The binder covered a patch on an EthD family reductase from Gammaproteobacteria. The patch consisted of a largely nonpolar helical stretch, an adjoining loop carrying an aspartate, and part of a β-strand.

Target sequence: MSVILYVSYTGTAQDRFDREYYSHKHVPMVIEAWKACGLVSAQALYPLSLDENQPGTVAICECVFRDEAALEAALSAPGTPALVADVPNFTDLAGQHHRGAPL

Starting design, a minibinder of 79 residues: SKAAIFVLRRILNLLDPKNLPSKHATEKEAKKFFKEKAKKIIEEAKKKGMEKEAKEYLEENYDIYLKTFLKFWKRKRNQ

Modelled complex:
Amino acid sequence: MSVILYVSYTGTAQDRFDREYYSHKHVPMVIEAWKACGLVSAQALYPLSLDENQPGTVAICECVFRDEAALEAALSAPGTPALVADVPNFTDLAGQHHRGAPL
Amino acid sequence: SKAAIFVLRRILNLLDPKNLPSKHATEKEAKKFFKEKAKKIIEEAKKKGMEKEAKEYLEENYDIYLKTFLKFWKRKRNQ
Repeated sequence: MSVILYVSYTGTAQDRFDREYYSHKHVPMVIEAWKACGLVSAQALYPLSLDENQPGTVAICECVFRDEAALEAALSAPGTPALVADVPNFTDLAGQHHRGAPL
Repeated sequence: SKAAIFVLRRILNLLDPKNLPSKHATEKEAKKFFKEKAKKIIEEAKKKGMEKEAKEYLEENYDIYLKTFLKFWKRKRNQ
């Protein structure tokens, strides 16, 4: 059964988050780095609206892996530090990781 | 490895604006701050039996993580 990593960014409409870069540059980098580790898919999701003052979810990447071992291999992969190093290119926010699996 | 994931999670936490050094720090002080945080990550890894592997991972990736950390800190300074 698949395992999902959600990478979320919390902020407001006033926080810098370059959606074009994230969707068309960063997420493809994630796919390239993690495809050999058993990544099934990665997709950027954006909220339909953002409050200017109340923090909420600015963006989420849904990263589906074939199993938990694949997710762990991806997080420890030699290409993963480069993904972390790319974050300043699209946001000043730090990403948060959440893991899940369907019941 | 478990050690790599352990270190990665703690590095990501350091990039959170609330955990970055003062905007009034010098770059030398910010580098020292990161070095001390890296030492604490290894001390925590030791308590979990992962010291050797965590140290190797952090040494291998020290420059890229330090550089990234400094980019986050410099942007905080400029806000």

All structures and effects on binding described here were computed rather than measured, and may be mistaken.

In the starting model, binder helix 1 lay against target E72, L75, S76, V84 and H97, while helix 3 followed the target from P81 to D92. Each variant was made from the best design so far and compared with it, and a mutation was carried forward only where stated.

## Variant 1: K71L

Binder K71, in helix 3, rested against target P88 and was changed to leucine. The variant came out behind in the prediction. Leucine still touched P88, so the contacts did not explain the difference.

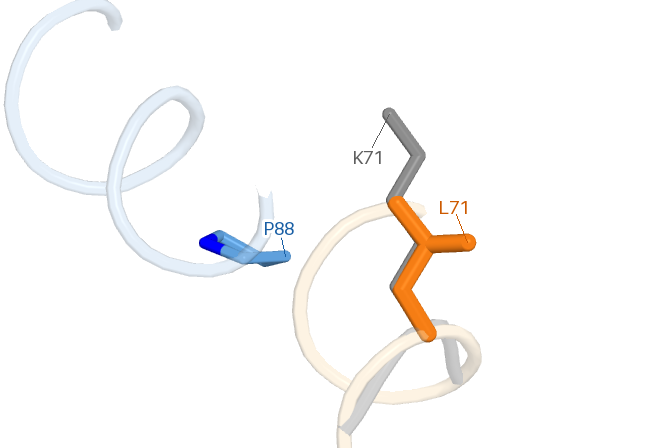
K71L beside target P88, with the old side chain in gray, the new one in orange and the target in blue. Only one of the repeated predictions is pictured each time, with dashes for its possible hydrogen bonds; the discussion ignores those that don't recur across predictions.

## Variant 2: T68Y

Tyrosine replaced binder T68, which sat in helix 3 against target V84, A85 and P88. This was predicted to impair binding severely. The binder could no longer be placed on the target with confidence, probably because a space suited to threonine could not hold a large ring.

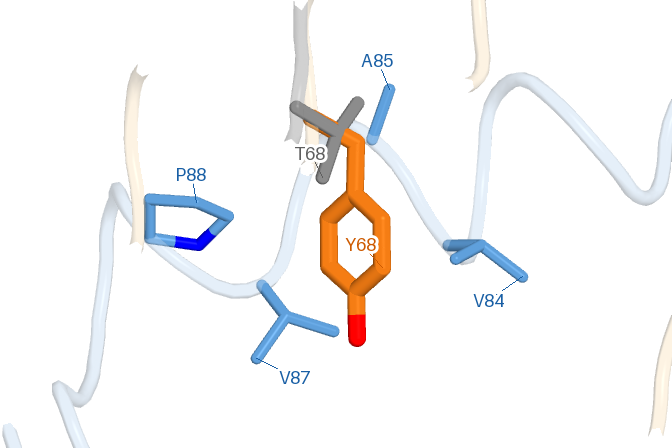
T68Y with target V84, A85, V87 and P88.

## Variant 3: I5N

In helix 1, binder I5 touched target E72 and L75 and was mutated to asparagine. The result was expected to be a weaker binder. Asparagine hydrogen-bonded to E72 and still met L75, but an exposed hydrogen bond may have been a poor exchange for isoleucine's nonpolar surface.

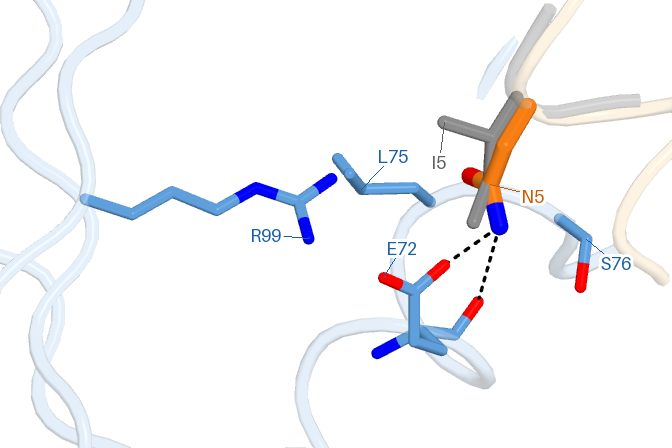
I5N with target E72, L75, S76 and R99.

## Variant 4: L8Q

Binder L8, one turn further along helix 1, lay against target L75. With glutamine in its place, the design fell far behind in the prediction. The amide formed a hydrogen bond to the L75 backbone, which apparently did not repay the loss of packing between two leucines.

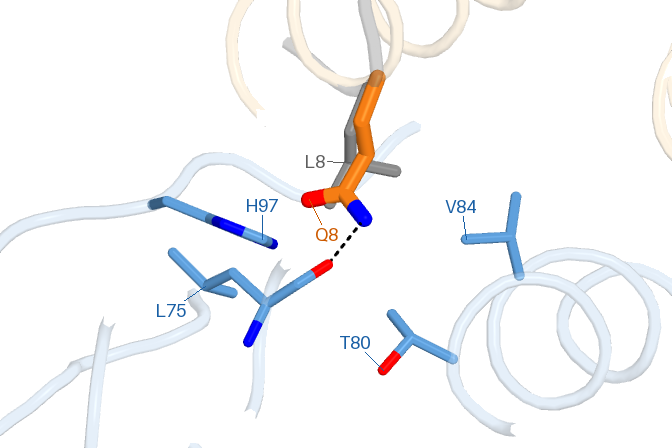
L8Q with target L75, T80, V84 and H97.

## Variant 5: R9Y

Binder R9, in helix 1, had no lasting contact with the target and was changed to tyrosine. The mutation was predicted to improve binding and was carried forward. Tyrosine lay against target L75 and H97 and hydrogen-bonded to H97. Its rigid ring probably extended the nonpolar interface while also supplying a polar partner for the histidine.

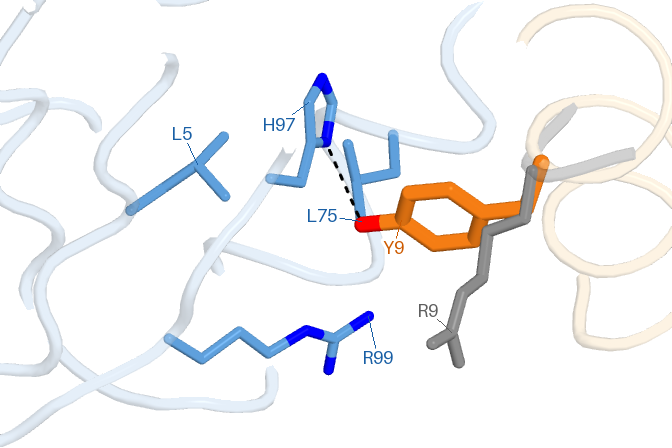
R9Y with target L5, L75, H97 and R99.

## Variant 6: K71G

Glycine replaced binder K71, the helix 3 neighbor of target P88. A much weaker binder was expected. Position 71 lost its hold on the target, and binder T68 also parted from P88. Glycine's tendency to loosen helices may have added to the cost of the missing side chain.

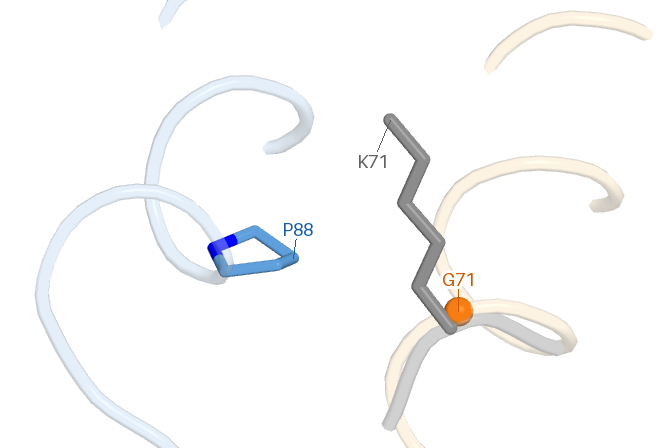
K71G with target P88.

## Variant 7: D16Q

Binder D16, in the loop after helix 1, only grazed target A94. Changing it to glutamine left predicted binding essentially unchanged. Glutamine made fuller contact with A94, but that small methyl group presumably offered little to gain.

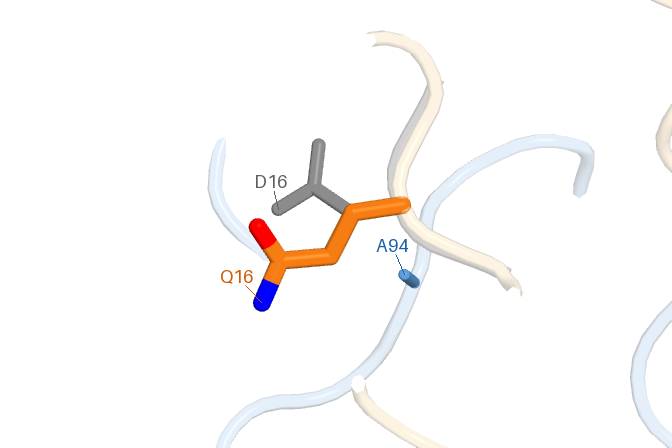
D16Q with target A94.

## Variant 8: N13E

Glutamate was substituted for binder N13, a helix 1 residue without a consistent target partner. The variant came out about level in the prediction. Glutamate found no partner either, which probably explained why the added charge mattered so little.

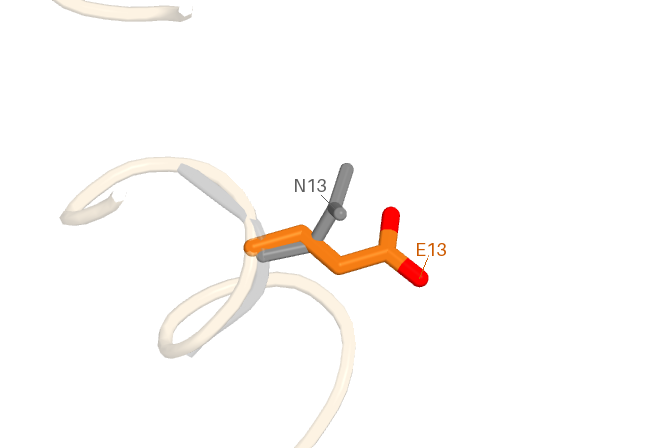
N13E, with no target residue near enough to be drawn.

## Variant 9: L8Q alongside Y9

With Y9 present, binder L8 touched target T80 as well as L75, and it was again changed to glutamine. The mutation was predicted to impair binding greatly. As before, a hydrogen bond to the L75 backbone replaced the packing. The same result in both backgrounds suggested that this position needed a nonpolar side chain.

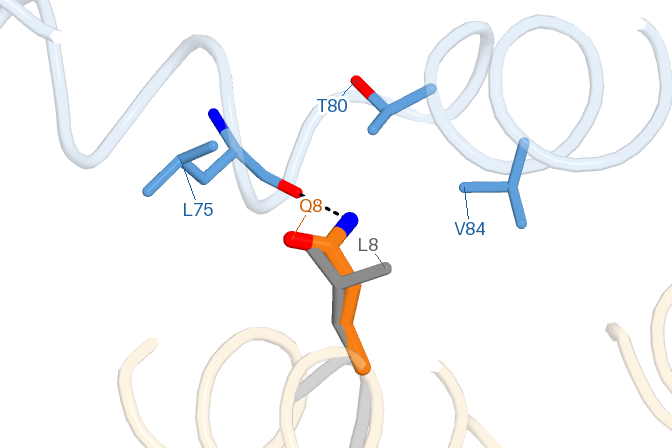
L8Q with target L75, T80 and V84.

## Variant 10: F72K

Binder F72, in helix 3, leaned on target V87, P88 and D92 and was mutated to lysine. The variant came out ahead in the prediction, and F72K joined R9Y in the best design so far.

Lysine kept the P88 contact and hydrogen-bonded to the D92 backbone, although it did not reach V87 and binder T68 lost touch with target V84. Lysine probably suited this boundary between helix and loop because its hydrocarbon stem could cover the proline while its amino group reached a backbone carbonyl.

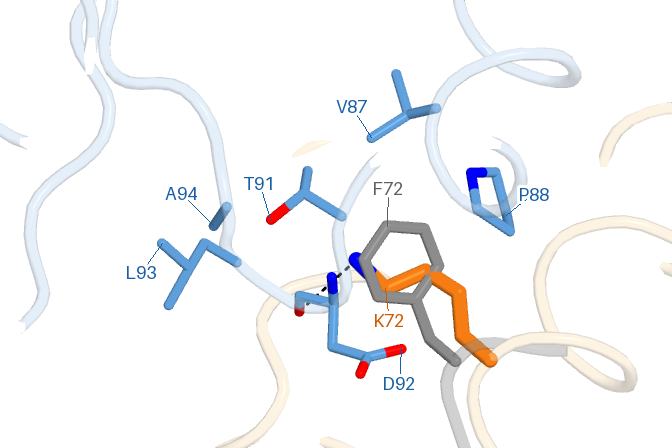
F72K with target V87, P88, T91, D92, L93 and A94.

## Variant 11: Q79R

The binder's C-terminal Q79, which hydrogen-bonded to target D92, was changed to arginine. Predicted binding hardly moved. Arginine formed a salt bridge with D92, but at an exposed and probably mobile chain end this may have been worth no more than the hydrogen bond.

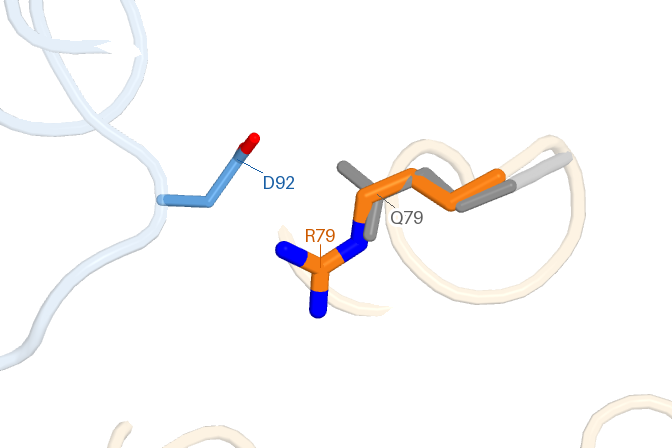
Q79R with target D92.

## Variant 12: D16V

Valine replaced binder loop residue D16, which by now rested on target A94. The variant was expected to bind about as well as the best design so far. Valine kept that contact, and binder K72 gained a hydrogen bond to the backbone of target L93 without evident benefit. Position 16 seemed tolerant of charged, polar and nonpolar side chains alike.

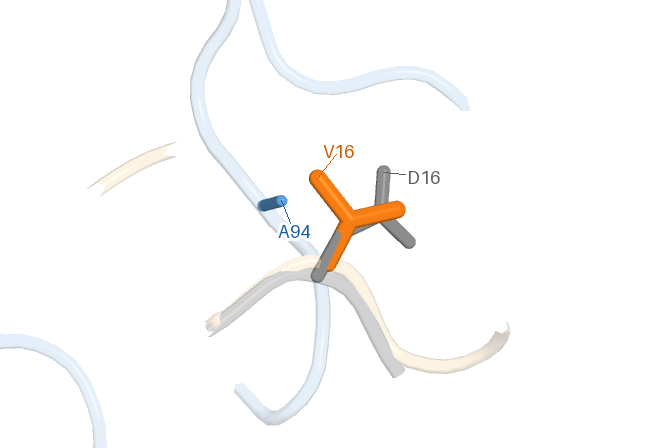
D16V with target A94.

## Variant 13: L12H

Binder L12, in helix 1, contacted target V84 and was mutated to histidine. This was predicted to impair binding. Histidine left V84 for target G95, touching it and hydrogen-bonding to its backbone. The polar ring probably fitted the site less well than leucine's branched hydrocarbon.

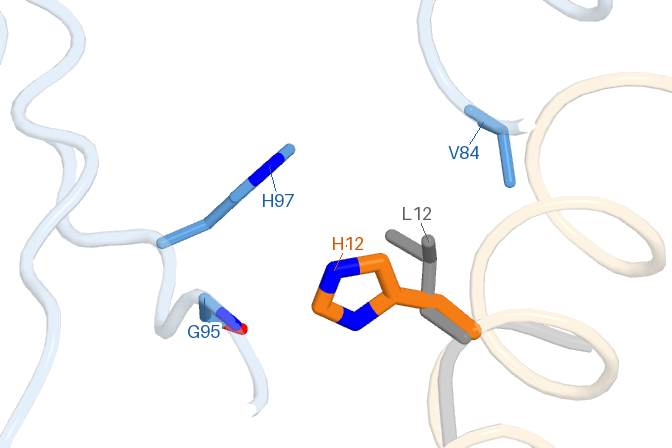
L12H with target V84, G95 and H97.

## Variant 14: Y65F

In helix 3, binder Y65 covered target P81 and V84. Removing its hydroxyl by mutation to phenylalanine made no appreciable difference to the prediction. Both contacts survived, suggesting that the ring did the work.

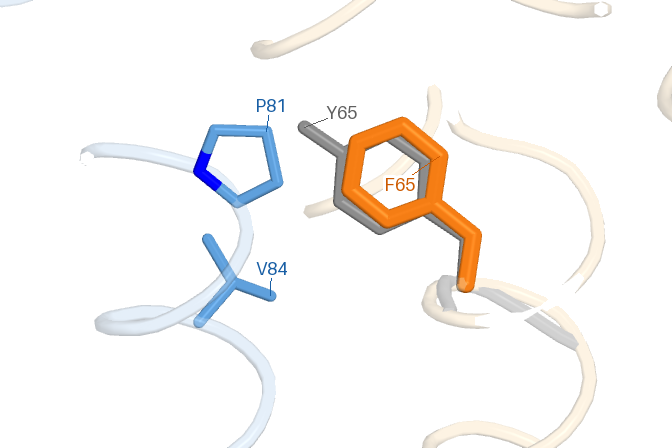
Y65F with target P81 and V84.

## Variant 15: P17G

Glycine replaced binder P17, a loop residue that lightly brushed target D92 and A94. The prediction put this variant behind. Glycine made no persistent contact, and packing was also lost between binder K72 and target P88 and between binder R75 and target R16. Proline's rigidity may have helped to position the neighboring part of helix 3.

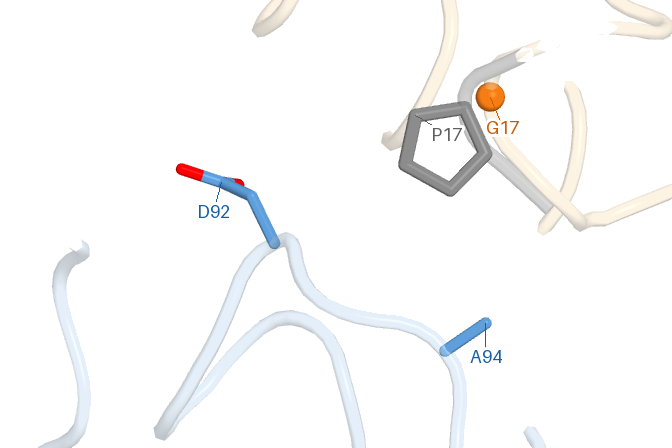
P17G with target D92 and A94.

## Variant 16: K2Q

Binder K2, at the start of helix 1, had no regular contact with the target and was changed to glutamine. Neither a stronger nor a weaker binder was expected. Glutamine hydrogen-bonded to target E72, but competition from water at the rim probably left little net gain.

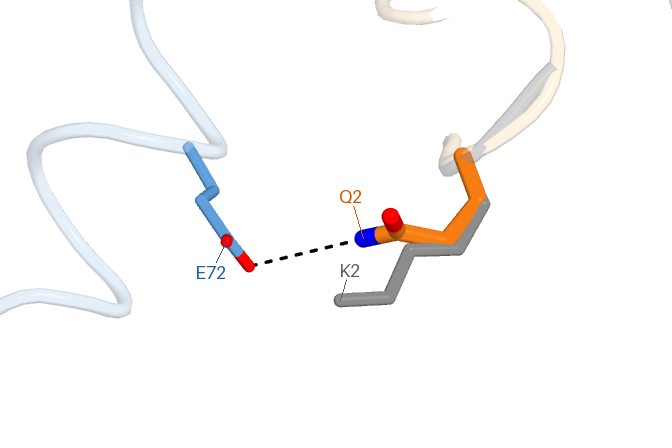
K2Q with target E72.

## Variant 17: L12F

Phenylalanine replaced binder L12, the helix 1 residue against target V84. The variant was expected to be a weaker binder. The ring touched both V84 and target H97, so lost contact was not the explanation. Together with L12H, this suggested that flat rings suited the site less well than leucine.

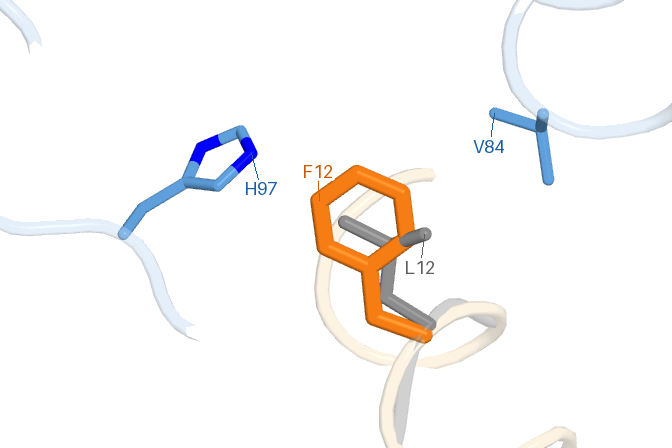
L12F with target V84 and H97.

## The resulting design

The best design overall carried R9Y and F72K. It came out far ahead of the starting design in the prediction, and its interface was modelled with confidence.

Final sequence: SKAAIFVLYRILNLLDPKNLPSKHATEKEAKKFFKEKAKKIIEEAKKKGMEKEAKEYLEENYDIYLKTFLKKWKRKRNQ

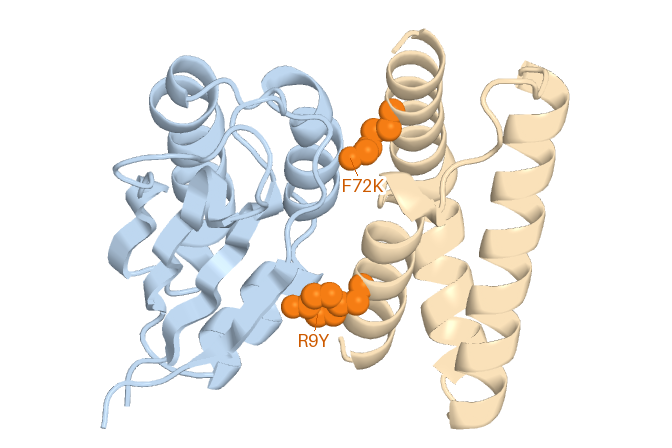
The whole final complex, with the target in pale blue, the binder in pale orange and the side chains introduced by R9Y and F72K as orange spheres.

## What this target wants from a binder

On helix 1, the predictions favored aliphatic side chains at binder positions 5, 8 and 12, covering target L75, T80 and V84. Beside them, they favored a tyrosine at position 9 that could both pack and hydrogen-bond to target H97.

On helix 3, they favored a compact threonine at position 68 and lysines at 71 and 72 beside target P88, with K72 reaching the target's D92 backbone. Either tyrosine or phenylalanine served at position 65, over target P81 and V84. Proline was preferred to glycine at loop position 17, whereas binder positions 2, 13, 16 and 79 tolerated the substitutions tried.

The predictions argued against polar amides at binder positions 5 and 8, rings at 12 and 68, and leucine or glycine at 71. A new hydrogen bond alone was not enough: in both favored mutations, it came from a side chain that also lay against the target's nonpolar surface.